# Minibinder substitutions against an AB hydrolase-1 domain-containing protein

Target, from Adineta steineri: MPHAKLSAENHNLDLYYELHGSGKTKIIFIMGLMTDGGAWFSQTSFFRDQPEYQCVSYDNRGCGRSSAPLTFKYTTTQMAKDALALIDHLKWTECDVVGVSMGGMIALEFALLAPERILSLTLLATHAGGIACVRENKCQ

Starting binder: MSKKRKIKVRIYELLVPSFDDEDEYEPVLLIHVSNDGSDNLLEWLIGNIDVSYIEDVEEVDDEVQALAEFAKEIMEKRQ

Co-folded model of the target and the binder:
């Protein structure tokens, strides 16, 4: 099933995801603003063909085929909780995390939330401001 | 249990086509933080991003350096 029905803690989000491959090393790809998880197509297609990997991409809350819970605002902290809930749904103990732009901020907050689940972090910033915004919250 | 985890940090600067205009490029920083030599994952990931340029970055802005150190600290708390 391409959807995970998350708990009330995640606002009952109906999260659309795509799972590729069947390997033991797990990768989660986290997309930034205004783009659904299909934008990872080049990466998911490549890793699907590698026997050691299994990867997931997904549509953030309010994007693509995922539902849009009615809350005051979507925060990267909440989206990090969504990512954690997704890997719990998949029964993944650990995974590599790749995030771009806002997805990089989500990835960092995911690692703060559940460091024991994270094998590696890859943060992609379209400009220093996106990643720097996360750093300003932690470095000051 | 055995305690041993060396956290590696790698920083690359990439030039990728802009989302809005394929004729324009924008710089992208890639920060990779891992416990061991996960070089295969990083190498494959970089090779599957549509880039016109890639360079190891030896000197970064203080803000980027602080972010990389923060990410490293998070990974160190894992063990």
């Amino acid at each position: 099933m391409p959807h995970a029905k998350l708990s009330a803690e995640n606002h009952n989000l109906d999260l659309y995801y795509e799972l590729h491959g069947s390997g033991k090393t797990k990768i989660i790809f986290i997309m930034g603003l205004m783009t659904d998880g299909g934008a990872w197509f080049s990466q998911t297609s490549f890793f699907r063909d590698q026997p050691e990997y299994q990867c997931v991409s997904y549509d953030n809350r309010g994007c693509g085929r995922s539902s849009a819970p009615l809350t005051f605002k979507y925060t990267t902290t909440q989206m990090a909780k969504d990512a954690l809930a997704l890997i719990d749904h998949l029964k993944w103990t650990e995974c590599d995390v790749v995030g771009v732009s806002m997805g990089g901020m989500i990835a960092l907050e995911f690692a703060l939330l559940a460091p024991e689940r994270i094998l590696s972090l890859t943060l992609l910033a379209t400009h220093a401001g996106g990643i720097a915004c996360v750093r300003e919250n932690k470095c000051q | 249990m055995s305690k041993k985890r060396k956290i590696k940090v790698r920083i690359y600067e990439l030039l990728v086509p802009s989302f809005d205009d394929e004729d324009e490029y924008e710089p992208v920083l890639l920060i990779h933080v891992s416990n061991d030599g996960s070089d295969n994952l990083l190498e494959w990931l970089i090779g599957n991003i549509d880039v016109s340029y890639i360079e190891d970055v030896e000197e970064v802005d203080d803000e980027v350096q602080a972010l990389a150190e923060f990410a490293k600290e998070i990974m160190e708390k894992r063990q």

## The site

Binder strand 2 paired with the target's L121–A125 strand through backbone hydrogen bonds. Binder helix 1 lay against target Q43, F46 and F47, and helix 2 against target L108, A111, L112 and I118. Every structure and binding outcome here was computed, not measured.

Each mutant was compared with the parent, the best design up to that point, and replaced it only if predicted to be better.

## Strand 2, helix 2 and the end loop

Logged P27L and L67V. P27 had grazed target A125–H127, and L67 target L108. Predicted affinity: maintained. L27 packed against target H127, while V67 brushed target L108 and L123, suggesting some latitude at both positions.

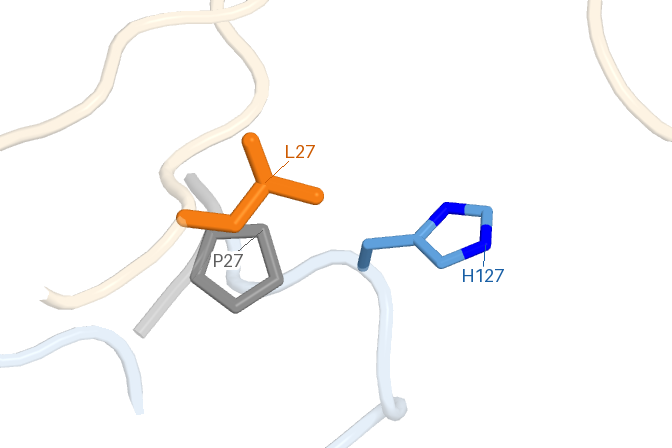
P27L beside target H127, with the old side chain gray, the new one orange and the target blue. In every panel, a dashed line is a polar contact in that particular model; some don't hold up in repeat predictions, and the text doesn't count them.

H32I replaced a hydrogen-bond partner of target T122, and L67F enlarged the residue near target L108. This mutant was predicted to bind less avidly than the parent. F67 packed against target L108, L123 and I131, but isoleucine has no polar side chain to bond with T122. That loss may have outweighed the added packing.

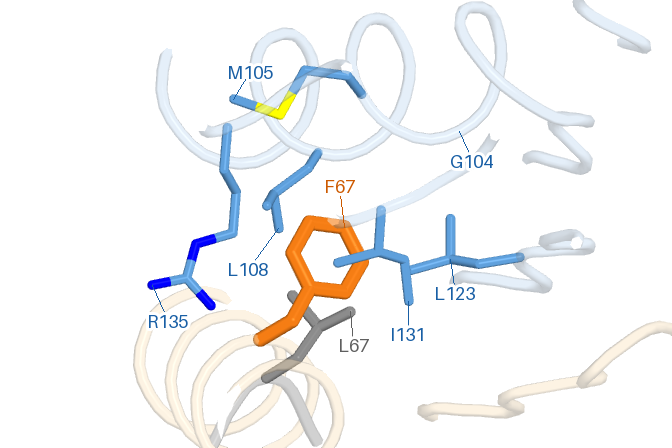
L67F among target L108, L123 and I131.

E26R, L30V, F70Y and R78D came together. E26 had no steady contact, L30 lay on target T122 and L124, and F70 on target L108, L112 and K138. R78 formed a salt bridge with target E94, packed on P115 and hydrogen-bonded to the I118 backbone. The mutant lost predicted affinity. V30 kept only L124, Y70 merely grazed L112, and D78 lost both polar links. Aspartate is short and would be repelled by the target's nearby glutamates, though the blame could not be apportioned.

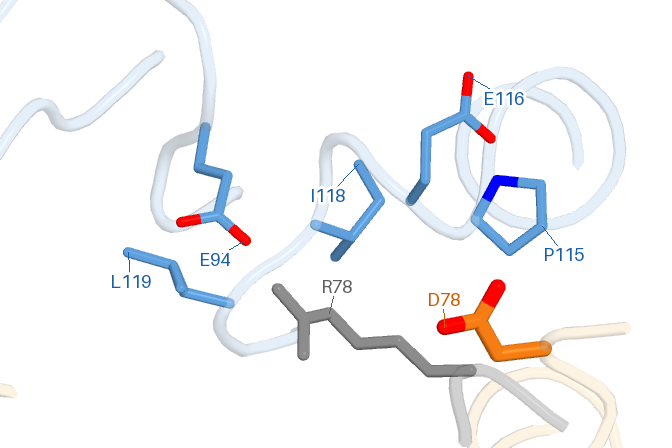
R78D near target E94, P115, E116 and I118.

Logged L30K and R78Y, replacing the leucine on target T122 and L124 and the arginine paired with target E94. Predicted affinity: much worse. No reliable binding mode emerged. A charge at a greasy strand contact and the loss of a salt bridge were both plausible causes.

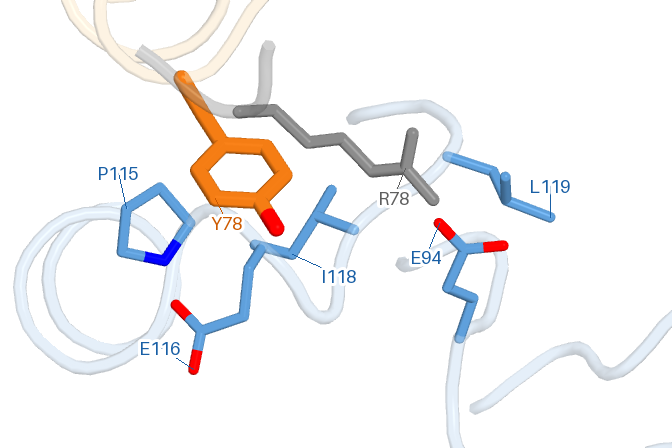
R78Y near target E94, P115 and I118.

L30K was next combined with I31E, F70A and R78A. Besides the contacts at 30 and 78, this involved I31, backbone-bonded to target L123, and F70, resting on target L108 and L112. The mutant was expected to bind far less avidly than the parent. Its placement was uncertain, perhaps because it put charges on the pairing strand while trimming away two large contact residues.

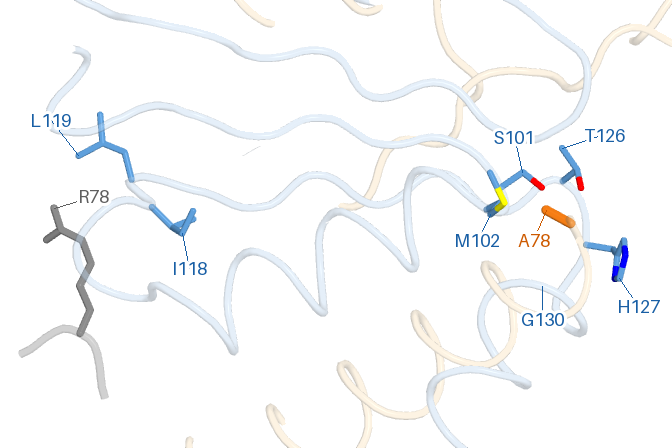
R78A, laid onto the parent's pose, with target residues including I118, L119 and H127.

## The two helices and the strand between them

N48W altered a residue that packed on target F46 and made a backbone hydrogen bond with target Q43. With it came E63Q, at a salt bridge to target R135. The mutant kept its predicted affinity. W48 lay against Q43 and F46, and Q63 had no steady partner, so the salt bridge appeared dispensable.

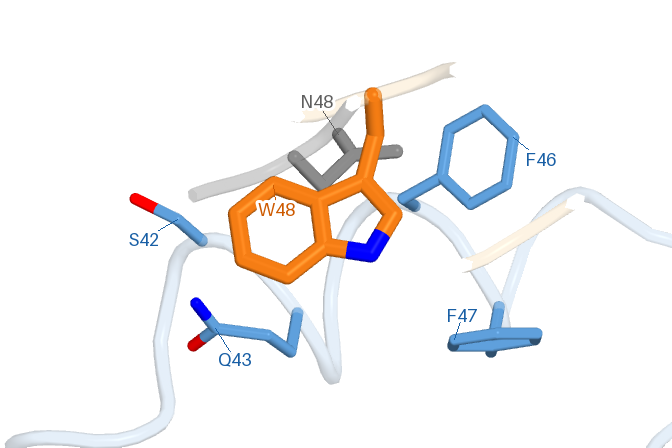
N48W beside target Q43, F46 and F47.

Logged N48Q, E63R, Q65E and L67K. N48 had met target Q43 and F46, E63 target R135, and L67 the edge of target L108; Q65 had no regular partner. Predicted affinity: maintained. Q48 kept the backbone bond, and R63 and E65 made no lasting contact. K67 packed on target L108 and L123, presumably through its hydrocarbon stem.

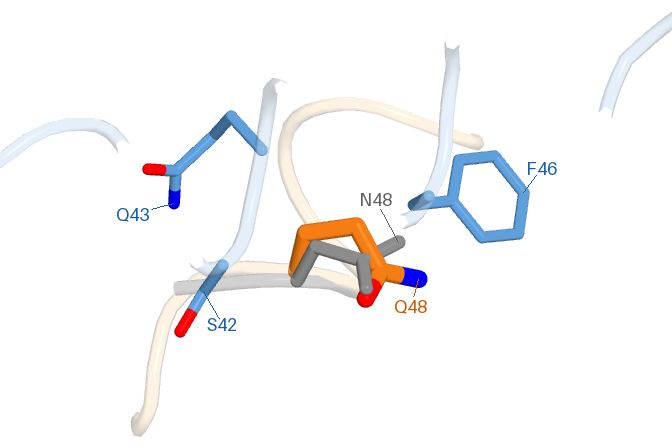
N48Q beside target S42, Q43 and F46.

L30Y put an aromatic ring where leucine had packed on target T122 and L124, while Q65Y changed a residue clear of the target. This mutant was predicted to bind far less avidly than the parent. No dependable complex was modelled. Since position 65 had accepted glutamate, suspicion fell on a ring too bulky for position 30.

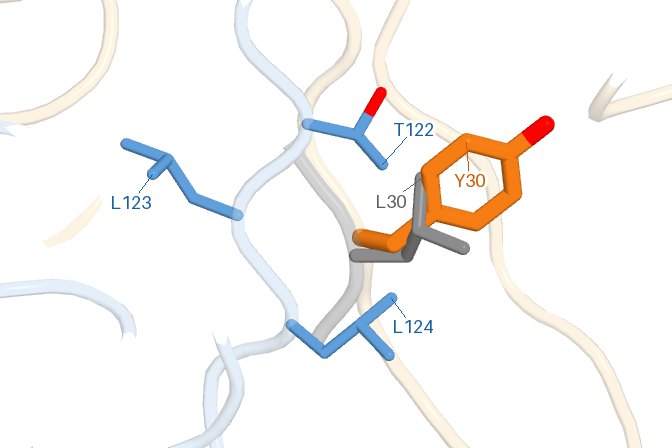
L30Y against target T122, L123 and L124.

P27V, L29F, Q65K and F70W followed. P27 had skimmed target A125–H127, L29 was backbone-bonded to target A125, Q65 was free, and F70 lay on target L108, L112 and K138. Predicted affinity held. F29 kept the bond, which needs no particular side chain, and W70 packed on target M105 and L108. A large nonpolar ring seemed to suit that patch.

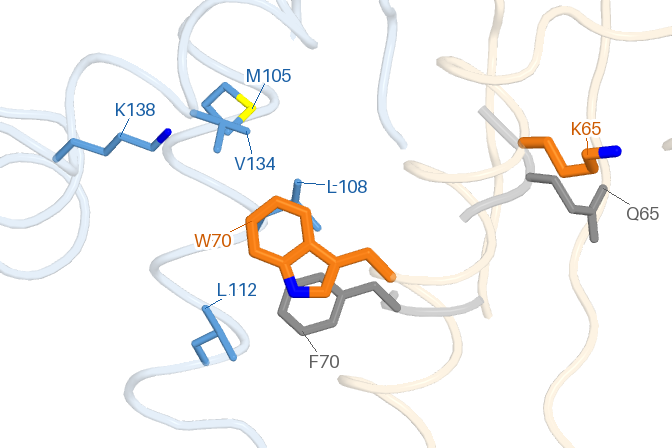
F70W and Q65K, with target M105, L108, L112 and K138.

Logged F19Y, H32R, L67R and M75W. F19 had no steady contact, H32 bonded to target T122, L67 grazed target L108, and M75 packed on target I118 and S120. Predicted affinity: much worse. The binder could not be placed with confidence. Crowding by R32 or W75 was possible, but neither was tested alone.

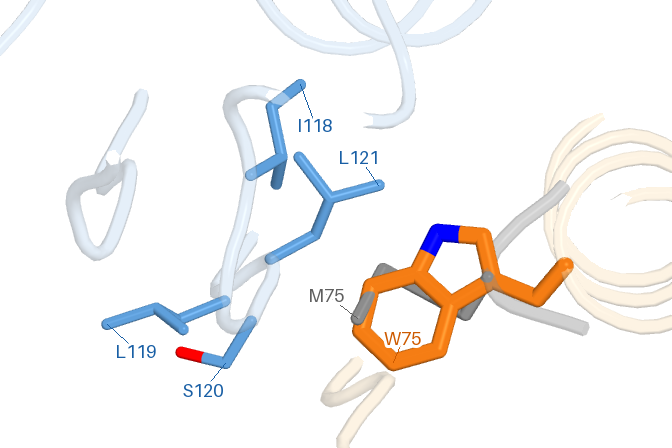
M75W beside target I118, L119, S120 and L121.

L30M, W44L, N48A and L67T were made together. L30 had packed on target T122 and L124, W44 on target F46 and F47, and N48 on F46, while L67 barely reached target L108. The mutant was predicted to bind more avidly, and all four substitutions passed into the new parent.

Flexible, nonpolar M30 kept leucine's contacts. L44 added target Y53, A48 added packing on target Q43 and F47, and T67 met target V134. Binder N35 gained packing and a backbone bond with target L119, while binder M75 left target S120. Smaller side chains may have let helix 1 sit closer to the aromatic patch, though no single substitution could be credited.

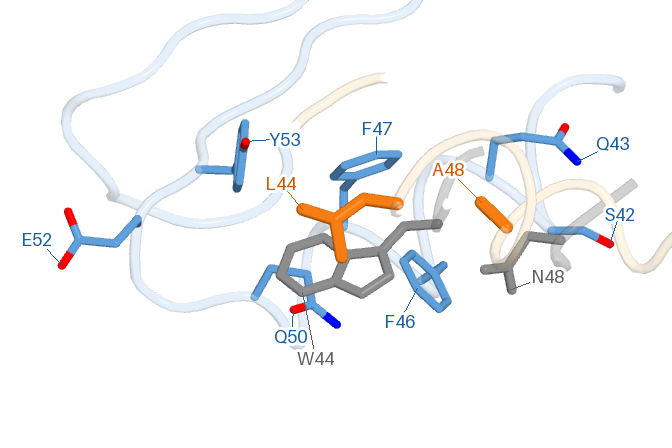
W44L and N48A against target Q43, F46, F47 and Y53.

## The ends of strand 2 and the helix faces

L29T and N35L changed residues backbone-bonded to target A125 and L119, respectively. The mutant kept its predicted affinity. T29 retained its bond, whereas L35 only brushed L119. New contacts from binder T67 to target H127 and A128 may have compensated.

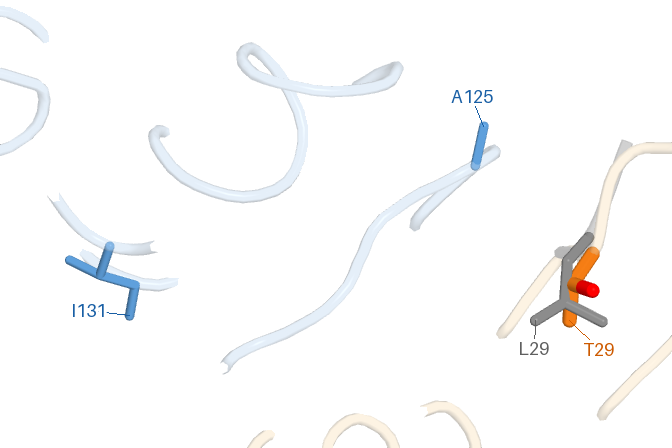
L29T near target A125 and I131.

Logged V33N and L45A. V33 had paired with the backbone of target L121, and L45 had packed on target F47, V98 and T122. Predicted affinity: much worse. No credible arrangement was found. Alanine probably left a hydrophobic gap, and asparagine, which favors strands less than valine does, may have loosened the pairing.

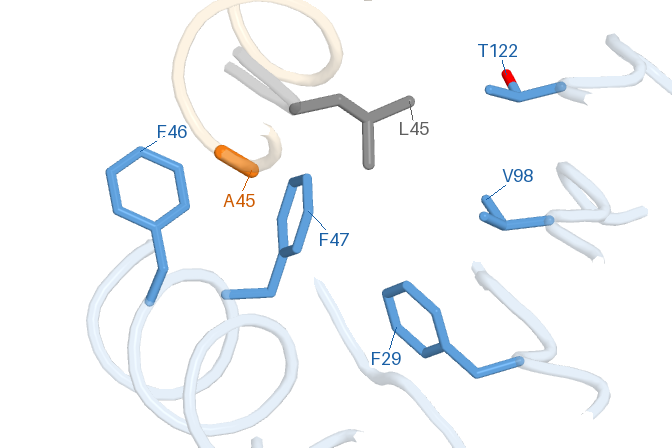
L45A facing target F29, F47, V98 and T122.

E63D and M75H came next. In this parent, E63 only grazed target I131 and R135, and M75 packed on target I118 and L121. The mutant was expected to bind less avidly than the parent. D63 met target A132, but H75 only skimmed target I118–S120, and binder N35 and I49 lost their holds on target L119 and L124. A rigid polar ring was probably a poor replacement for pliable methionine.

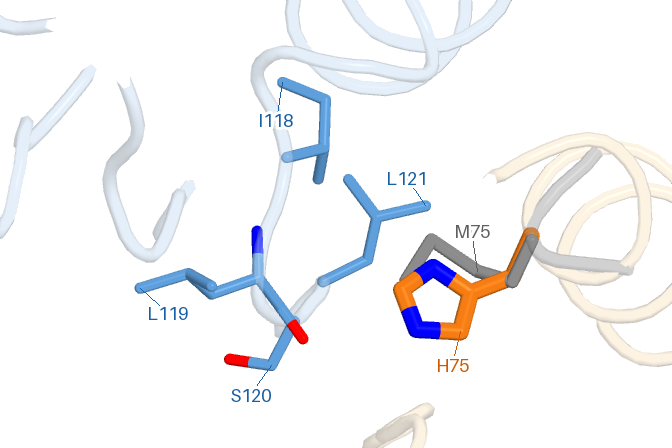
M75H beside target I118, L119, S120 and L121.

L41K and V64Y replaced residues packed on target F47, Y53 and D96, and on target I131, respectively. The mutant retained its predicted affinity. K41 barely met Y53, binder N35 left target L119, and binder L45 left target V98. Y64 covered target A125 as well as I131, perhaps offsetting those losses.

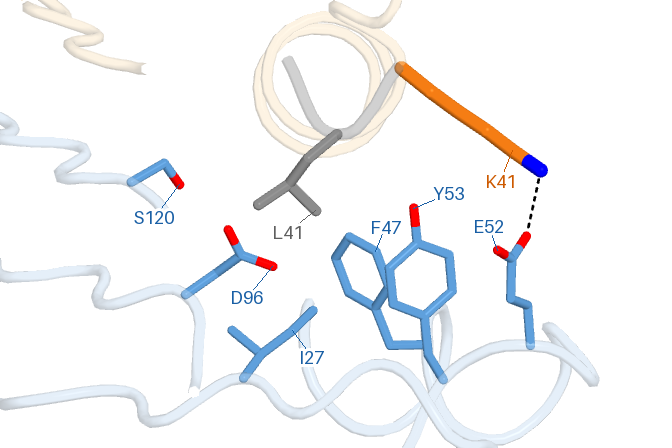
L41K near target I27, F47, Y53 and D96.

Logged I49R and E63Y. I49 had packed on target L124, and E63 lightly touched target I131 and R135. Predicted affinity: worsened. R49 left L124 and only grazed target Q43, and Y63 found no steady partner. The bonds from binder N35 to target L119 and from binder A48 to Q43 also disappeared. Charge at the hydrophobic L124 contact was the likelier cause.

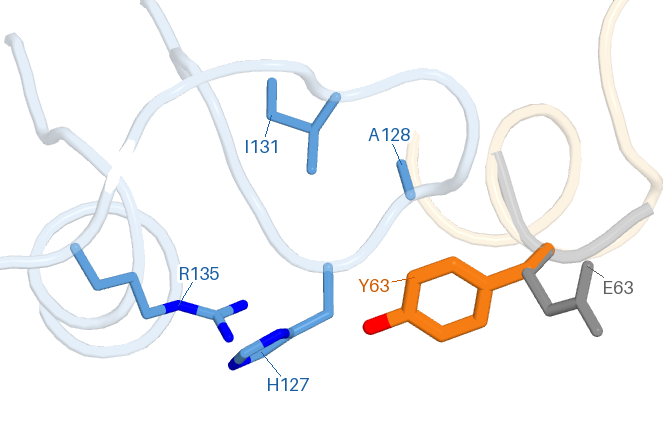
E63Y near target H127, A128, I131 and R135.

## Helix 1 and the start of strand 2

P27R and G47E altered binder residues that had just brushed target T126 and F46, respectively. The mutant was expected to bind more avidly, and it became the parent with both substitutions. R27 made a backbone hydrogen bond with target H127 and E47 packed on F46, although binder N35 let go of target L119. Removing proline frees a backbone NH, but leucine and valine there had come with no gain, so that alone was an incomplete explanation. Glutamate may also have steadied the helix better than glycine.

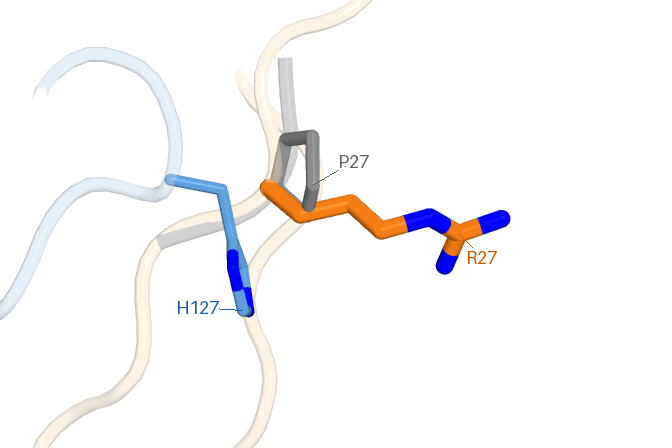
P27R beside target H127.

E26I changed a residue grazing target T126, and L44R one packed on target F46, F47 and Y53. The mutant kept its predicted affinity. I26 had no lasting contact, while R44 preserved all three, plausibly by laying its long side chain along the rings.

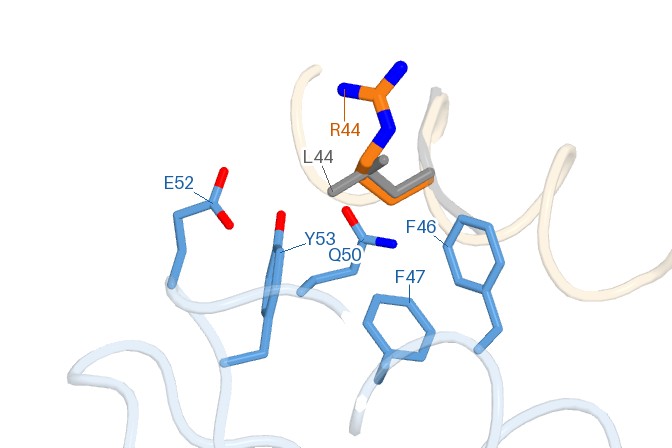
L44R against target F46, F47 and Y53.

Logged N40P and I49M. N40 had lightly touched target E52 and Y53, and I49 had packed on target L124. Predicted affinity: improved, and both were carried forward. P40 only grazed Y53, whereas M49 kept L124 and also reached target Q43. Methionine's nonpolar reach may have helped, as may proline's rigidity at the start of helix 1.

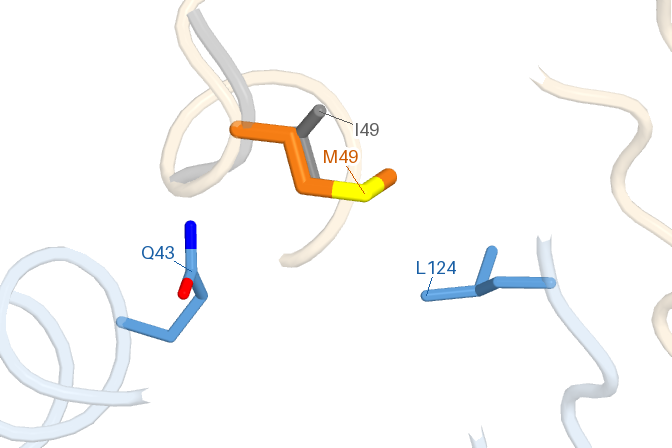
I49M between target Q43 and L124.

## What the target favors

The best design carried P27R, L30M, N40P, W44L, G47E, N48A, I49M and L67T. Its interface was modelled confidently, and it was predicted to bind far better than the starting binder.

Final binder: MSKKRKIKVRIYELLVPSFDDEDEYERVLMIHVSNDGSDPLLELLIEAMDVSYIEDVEEVDDEVQATAEFAKEIMEKRQ

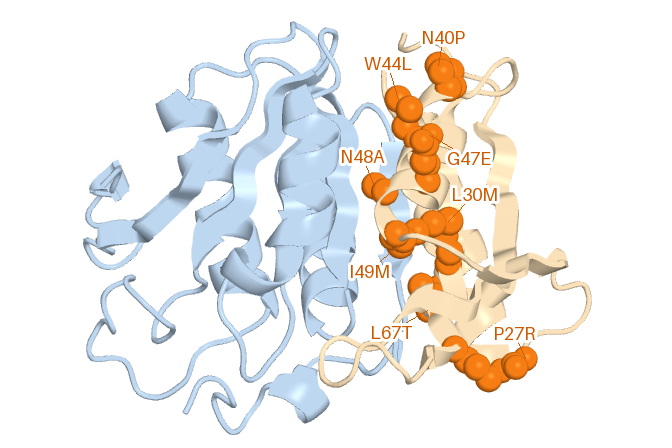
The final complex, with the target pale blue, the binder pale orange and the side chains changed from the start as orange spheres.

The predictions favored a binder strand paired through the backbones of residues 29, 31 and 33 with target A125, L123 and L121, with H32 bonded to target T122. Binder position 30 suited leucine or methionine; mutants with valine, lysine or tyrosine there fared worse.

On helix 1, they favored L45 against target F47, V98 and T122, small A48 beside target Q43 and F46, and nonpolar M49 on target L124. Binder position 44 accepted leucine or arginine against the aromatic patch. Along helix 2 and the end loop, the preferred residues were phenylalanine or tryptophan at 70, I74 near target A111 and L112, M75 on target I118, and R78 paired with target E94.

Binder positions 26, 29 and 65 looked permissive. Since substitutions always came in groups, the warnings remained inferences: avoid charge at binder 30, 31 and 49, rings at 30 and 75, polar residues at 33, truncation at 45 and 70, and replacement of H32 or R78.